# Minibinder variants against a DUF2147 domain-containing protein

The target is a DUF2147 domain-containing protein from Hyphomicrobiales.

Target sequence: MKQAFLAAVGLALLAFPAQAQSADPSGTWLTQSGDTRVRIAKCGAVYCGTIVTSTFQKDTNNADPSLRDRAIVGVRMIWDLKSDGEGYSGQLYNPQDGKTYTGKLKVMSPTTLQLSGCVLGGLICRGQTWTKAN

Starting binder sequence: SELERSVRNVLKAIYKYIKDEKKKGKDTTEIEGLIEKFYELVKEIGLKKGFEELFNMLFDYITQ

Predicted structure:
Amino acid sequence: MKQAFLAAVGLALLAFPAQAQSADPSGTWLTQSGDTRVRIAKCGAVYCGTIVTSTFQKDTNNADPSLRDRAIVGVRMIWDLKSDGEGYSGQLYNPQDGKTYTGKLKVMSPTTLQLSGCVLGGLICRGQTWTKAN
Amino acid sequence: SELERSVRNVLKAIYKYIKDEKKKGKDTTEIEGLIEKFYELVKEIGLKKGFEELFNMLFDYITQ
């Protein structure tokens, strides 16, 4: 009785294909440089990414002077991230240069993703590998 | 080839970008110089490696 219940629960958990979770971009991710952690989570029907830790203090390169004194922690750097083929496409703000790119993201494994910032209508991209963090 | 097609498409996009920047009154001398540098690089290191360098130079220019 208890063993049959636990076996059924265990089989159901194993039957949840990891494909949905491995394609899910949610989590806290460490940037390639190691200086910043970004939490990606659903924000409505799309995904957003918010900086949760960083070695940088303020958003000093923002094009809007009134935003330059804001803390880097709490900045939404990824938004409108929607499924696009086998990955995701959305918007990506880079506090290092104060610019917004077309963001392209693909979950490569449960612990790694590829994130690219693109210009020229998506033709020229530069990517990073982010790793799952605590 | 796929590489040649990719090069052609990026060059088209660069020329459109330059045209749009000139309409805004911006100085495009530097990016035009990058195109000239690309052709010289192709002579020195071949189309594939020259295109990889153009890719990096353009990204850096546009994002400065």

None of these binders has been made or tested, so all structures and binding outcomes here are computed predictions.

Design 1. For the binder substitution Thr63→Ser, predicted binding is about unchanged from the start. On the binder's third helix, threonine rests against the target's Tyr101. Serine keeps that contact and adds a backbone hydrogen bond to target Lys99, while binder Ala13 and Phe59 pick up extra packing. These additions bring no clear benefit, though the threonine methyl group appears dispensable. The parent sequence, meaning the best design so far, remains the starting one.

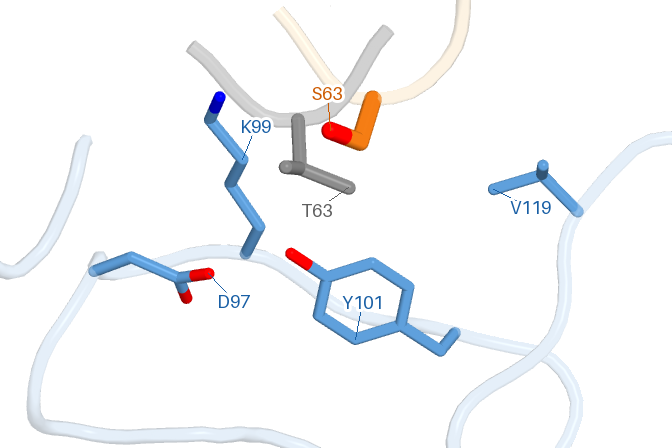
Thr63→Ser beside target Lys99 and Tyr101, with the old side chain in gray, the new one in orange and target residues in blue. The close-ups each come from a single predicted structure, whose polar contacts are dashed; a bond that most other predictions lack is treated as absent in the text.

Design 2. Introduce Phe55→Gln and what you get is a large improvement in predicted binding. Phenylalanine at this third-helix position lies against Ile124 and Cys125 on a target strand, whereas glutamine keeps only Ile124. Elsewhere, binder Ala13 gains contact with target Leu120, and binder Phe59 with target Val119. A slimmer, more flexible side chain may let the surrounding residues settle better than a rigid ring does. Gln55 joins the parent sequence.

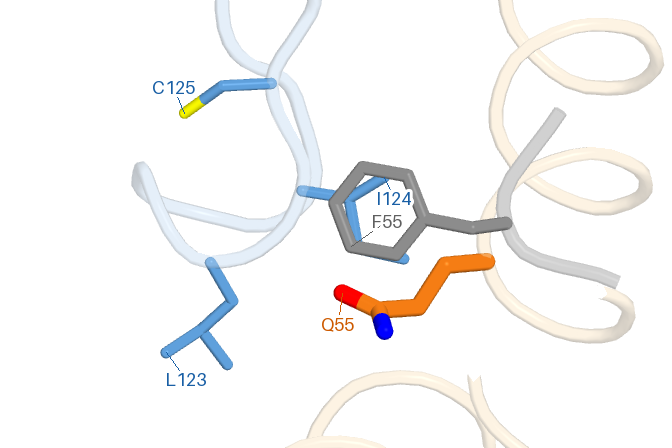
Phe55→Gln with target Leu123, Ile124 and Cys125.

Design 3. With Leu58→His and Thr63→Val together, the complex is predicted to form far less readily. In the parent, these third-helix residues meet target Ile124 and Tyr101, respectively. The variant cannot be placed reliably on the target, so there are no new contacts to interpret. Putting polar histidine against a hydrophobic side chain is a plausible cost, but its effect cannot be separated from that of the valine. Neither substitution is kept.

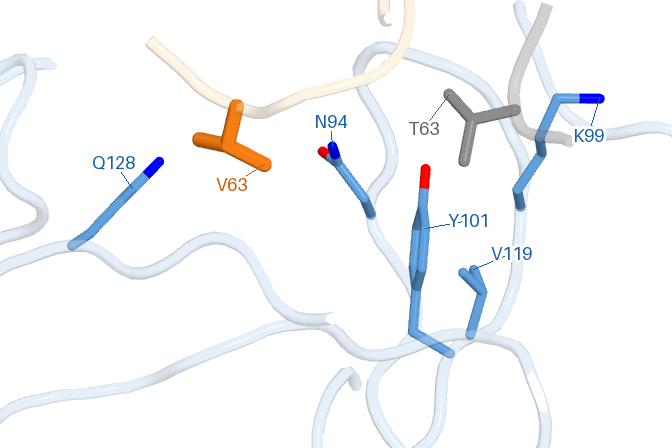
Thr63→Val, with the variant overlaid on the parent's pose, near target Lys99, Tyr101 and Val119.

Design 4. Swapping in Asn56→Trp is expected to leave a much weaker binder. Asparagine, on the third helix, only grazes target Arg126. Tryptophan lies against that arginine, but binder Gln64 loses its backbone hydrogen bond to target Lys99. Aromatic rings often pair well with arginine, yet fitting this one in may shift the helix enough to disturb the end of the chain. The parent sequence keeps Asn56.

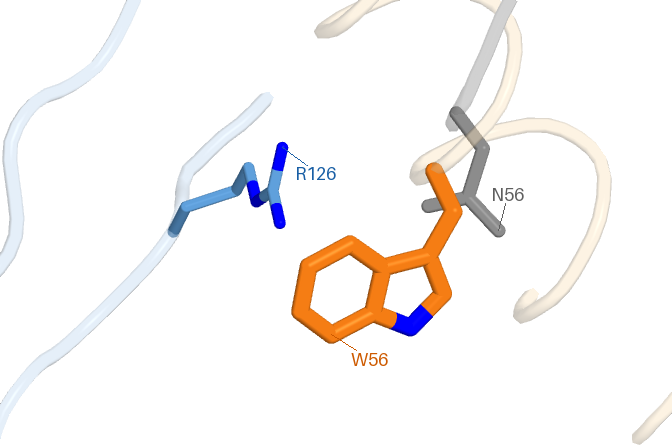
Asn56→Trp next to target Arg126.

Design 5. Looking at Ile14→Ala with Phe59→Trp, the computed binding verdict is favorable. Position 14, on the first helix, hardly reaches target Leu120 with either side chain. At 59, tryptophan retains phenylalanine's contacts with target Val119, Ile124, Cys125 and Arg126, and extends to Tyr101 and Gly117. Target Arg126 also gains a hydrogen bond from binder Asn56 and loses its salt bridge with binder Asp60. The larger ring's coverage of the strands is the likelier explanation, although neither change is tested alone. Both enter the parent sequence.

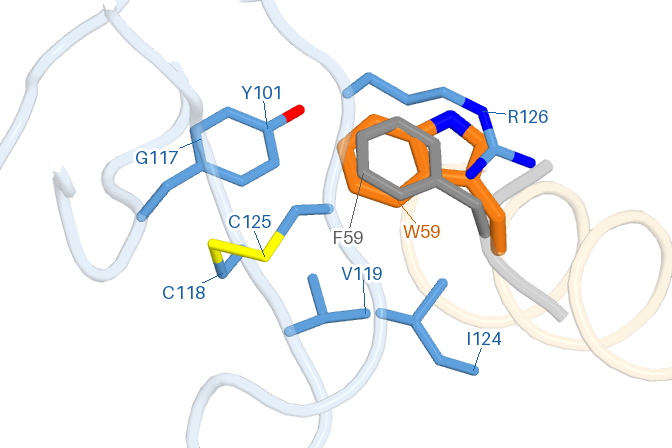
Phe59→Trp among target Tyr101, Gly117, Val119, Ile124, Cys125 and Arg126.

Design 6. For Asn9→Asp and Tyr17→Arg, the predicted call is essentially no change in binding relative to the parent sequence. Both sit on the first helix. Aspartate rests on target Leu123, which asparagine only brushes, and arginine takes over tyrosine's contact with Leu120 in a target loop. The hydrocarbon portion of arginine may stand in for the ring against this leucine. With no clear gain, the pair is set aside.

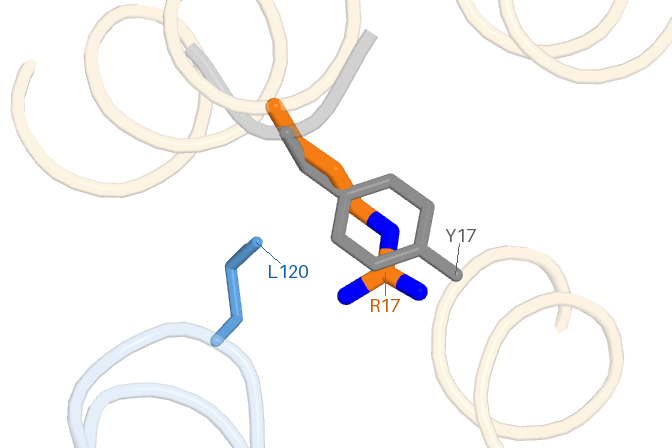
Tyr17→Arg beside target Leu120.

Design 7. Introduce Asn9→Leu with Thr63→Glu and you get a steep decline in modelled binding. Leucine, like asparagine, scarcely meets target Leu123. Glu63 keeps the contact with target Tyr101, adds Val119, and forms both a salt bridge and a backbone hydrogen bond with Lys99. However, it also comes close to the target's negatively charged Asp97. That repulsion may outweigh the new attractions, though the leucine could contribute too. Neither substitution goes forward.

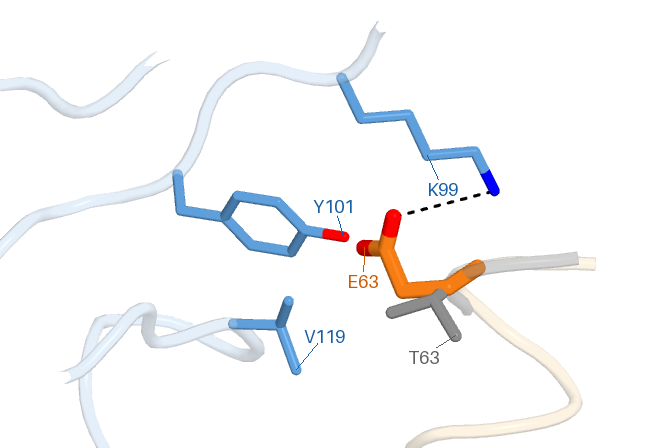
Thr63→Glu with target Lys99, Tyr101 and Val119.

Design 8. After Asn9→Val and Asn56→Asp, the complex is predicted to form about as readily as before. Aspartate turns the hydrogen bond with target Arg126 into a salt bridge while keeping nearly the same shape. On the first helix, Val9 gains contact with target Leu123 as binder Val10 loses it. The packing may simply be traded between neighbors, and a salt bridge often adds little when water competes for the charges. The parent sequence stands.

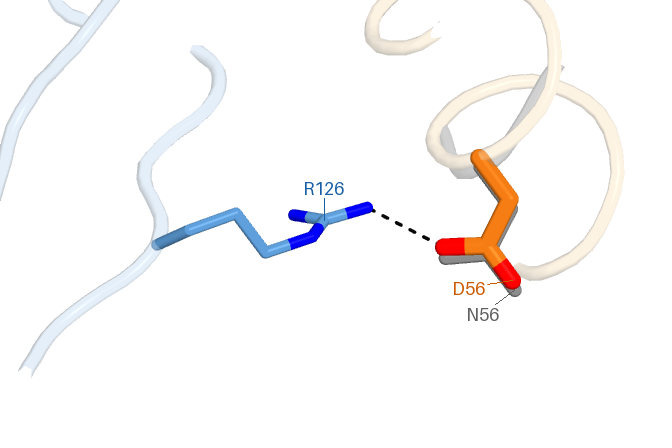
Asn56→Asp alongside target Arg126.

Design 9. Swapping in Tyr17→Ile and Gln55→Tyr leaves a binder predicted to be far weaker. Isoleucine still meets target Leu120, while Tyr55 keeps target Ile124 and adds a hydrogen bond to the backbone of Cys125. Farther along the helix, binder Thr63 exchanges its packing against target Tyr101 for a backbone hydrogen bond to Lys99. As with the original phenylalanine, a ring at 55 may seat the helix poorly, but the change at 17 could share the blame. Both are dropped.

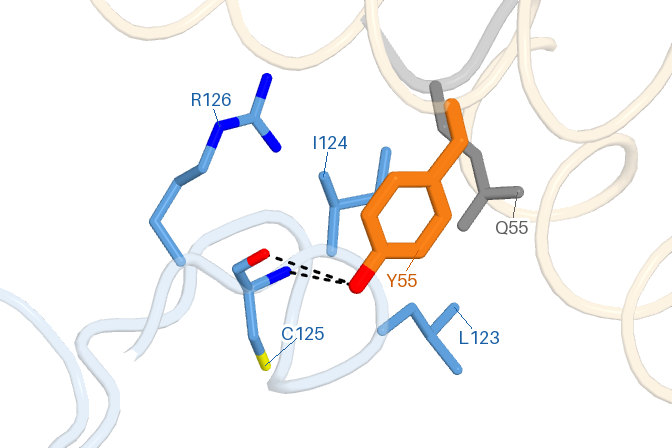
Gln55→Tyr near target Leu123, Ile124, Cys125 and Arg126.

Design 10. For Asn56→Tyr, the predicted binding verdict is unfavorable. Tyrosine leans against target Arg126 but gives up asparagine's hydrogen bond to it. Taken with the tryptophan in design 4, this suggests that a compact polar group suits the arginine better than an aromatic ring does from this position. Asn56 stays.

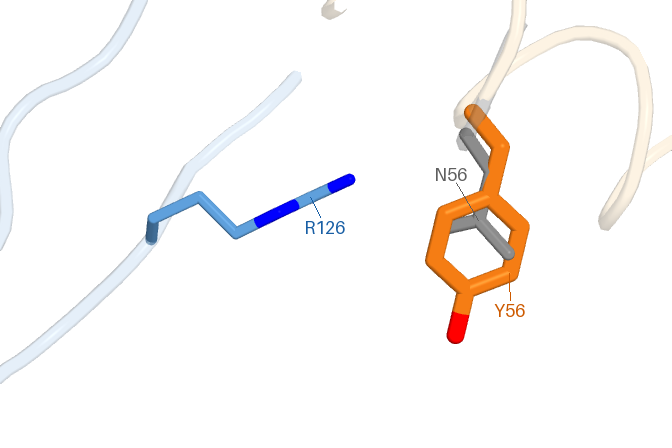
Asn56→Tyr beside target Arg126.

Design 11. With the substitution Ala13→Glu, computed binding is roughly level with the parent sequence. Alanine on the first helix touches target Leu120, and the longer glutamate reaches Leu123 as well. Its methylene groups can lie against leucines, but those side chains offer nothing to its charge, which may be why the added reach brings no gain. The parent keeps alanine.

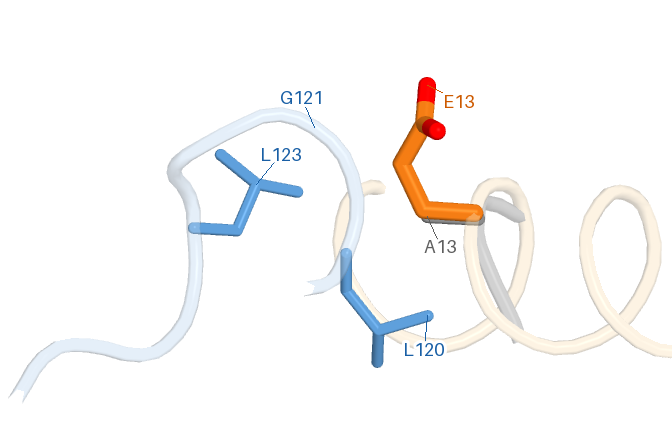
Ala13→Glu with target Leu120, Gly121 and Leu123.

Design 12. Introduce Asn56→Glu and Ile62→Glu, both on the third helix, and the result is a large drop in predicted binding. Glu56 forms a salt bridge with target Arg126 in place of the hydrogen bond. Ile62 covers target Val119 and Leu120, whereas Glu62 retains only Val119. Binder Val10 and Gln55 also lose their packing against target Leu123 and Ile124, respectively. A charge on the hydrophobic patch is a likely cost, though the longer side chain at 56 may matter too. Neither is retained.

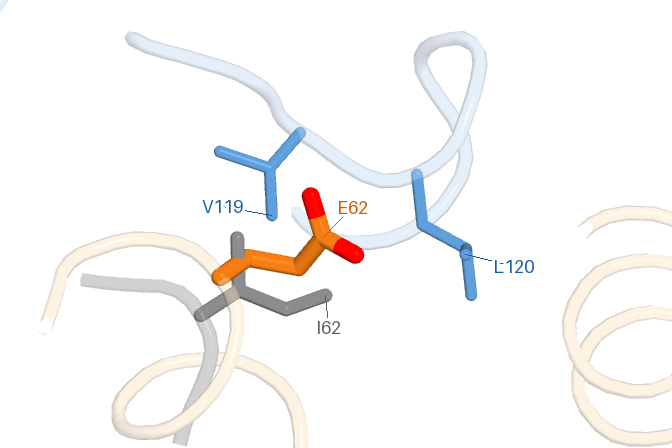
Ile62→Glu next to target Val119 and Leu120.

Design 13. Upon Gln55→Lys, the complex is expected to form about as readily as the parent's. Both side chains rest against target Ile124, and both have a flexible hydrocarbon stem ending in a polar tip. Their similar showing suggests that this shape matters more here than whether the tip is charged. Gln55 remains in place.

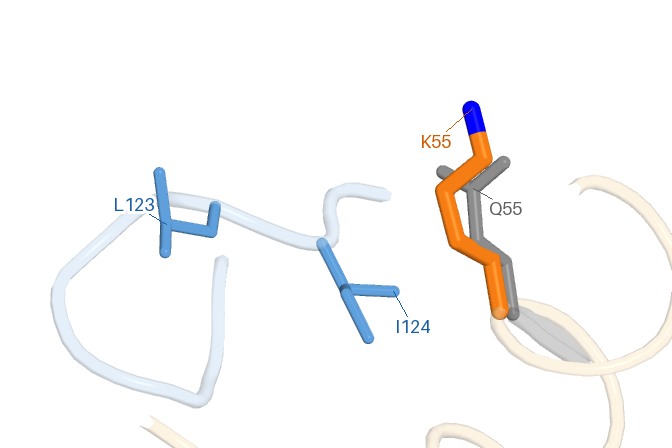
Gln55→Lys beside target Leu123 and Ile124.

Design 14. Swapping in Ala13→Leu is predicted to give a weaker binder. Leucine keeps alanine's contact with target Leu120 and adds Leu123, an apparently good hydrophobic match, so the contacts do not explain the decline. Size alone is an unlikely cause, since glutamate is tolerated here, but leucine's branched shape may be harder to accommodate. The substitution is left out.

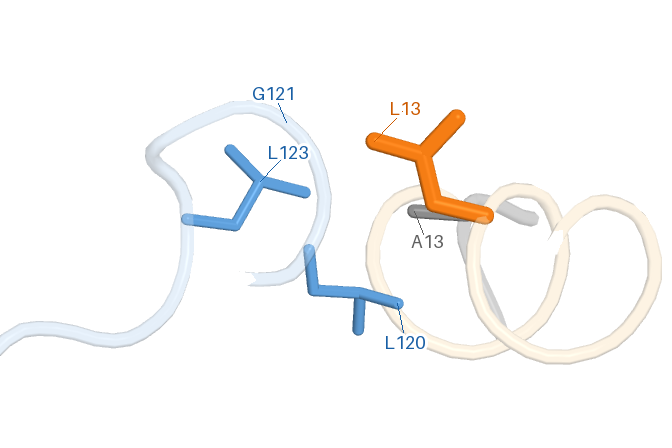
Ala13→Leu near target Leu120, Gly121 and Leu123.

Design 15. Looking at Gln55→Ala with Thr63→Val, the modelled binding verdict is unfavorable. Where glutamine sits against target Ile124, alanine only skims that residue and Arg126. Valine preserves the contact with target Tyr101 and adds a backbone hydrogen bond to Lys99, but lacks the hydroxyl shared by threonine and serine. Reduced packing at 55, the missing hydroxyl at 63, or both could be responsible. The parent sequence is unchanged.

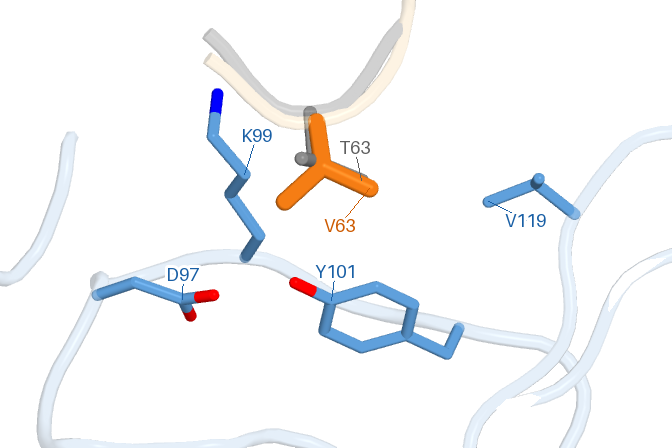
Thr63→Val among target Asp97, Lys99, Tyr101 and Val119.

Design 16. For Asn9→Glu, the prediction is little or no change in binding relative to the parent sequence. Either side chain makes only glancing contact with target Leu123. This first-helix position seems to lie at the rim of the interface, where extra length and a negative charge have little to act on. Asn9 is kept.

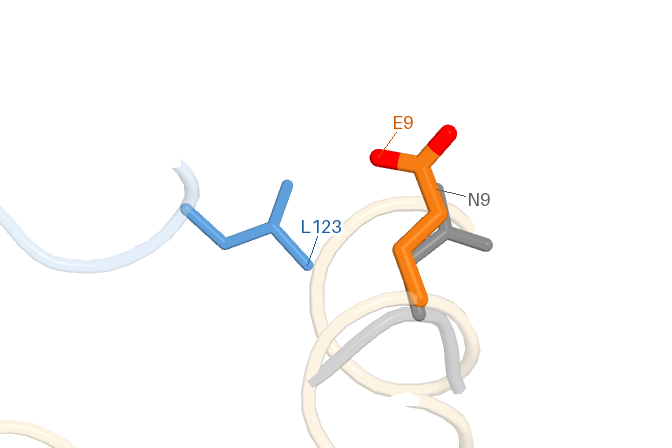
Asn9→Glu alongside target Leu123.

The best design overall is design 5, which carries Ile14→Ala, Phe55→Gln and Phe59→Trp. It is predicted to bind far better than the start, and its interface is modelled with confidence.

Final binder sequence: SELERSVRNVLKAAYKYIKDEKKKGKDTTEIEGLIEKFYELVKEIGLKKGFEELQNMLWDYITQ

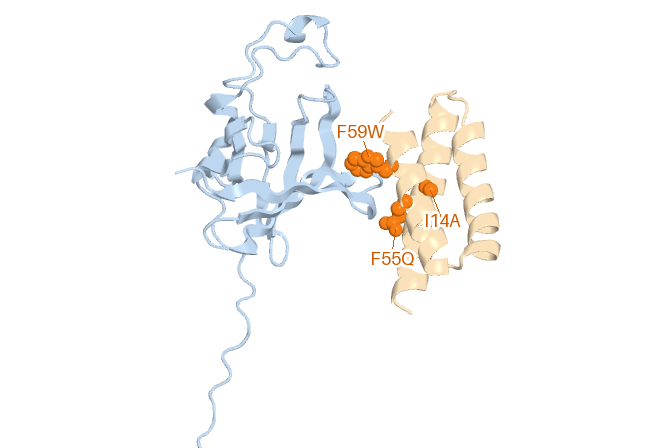
The whole final complex, with the target in pale blue, the binder in pale orange and side chains that differ from the start as orange spheres.

So what does this target want from a binder? The predictions favor a third helix that covers the target's strands with hydrophobic side chains. At its center is a broad aromatic ring, Trp59, although its benefit is seen only together with Ala14. Binder Leu58 and Ile62 cover the patch formed by target Val119, Leu120 and Ile124. From the first helix, Val10 meets target Leu123, while Ala13 and Tyr17 meet target Leu120.

Around that core, the predictions favor polar residues on the binder: flexible glutamine or lysine at 55, compact asparagine or perhaps aspartate at 56 facing target Arg126, and threonine or serine at 63 against target Tyr101. Binder Gln64 adds a backbone hydrogen bond to target Lys99, and binder position 9 appears fairly permissive.

The predictions argue against aromatic rings at binder positions 55 and 56, and against leucine at 13. On the less certain evidence of paired substitutions, they also disfavor alanine at 55, histidine at 58, glutamate at 62, and valine or glutamate at 63, where a negative charge comes close to target Asp97.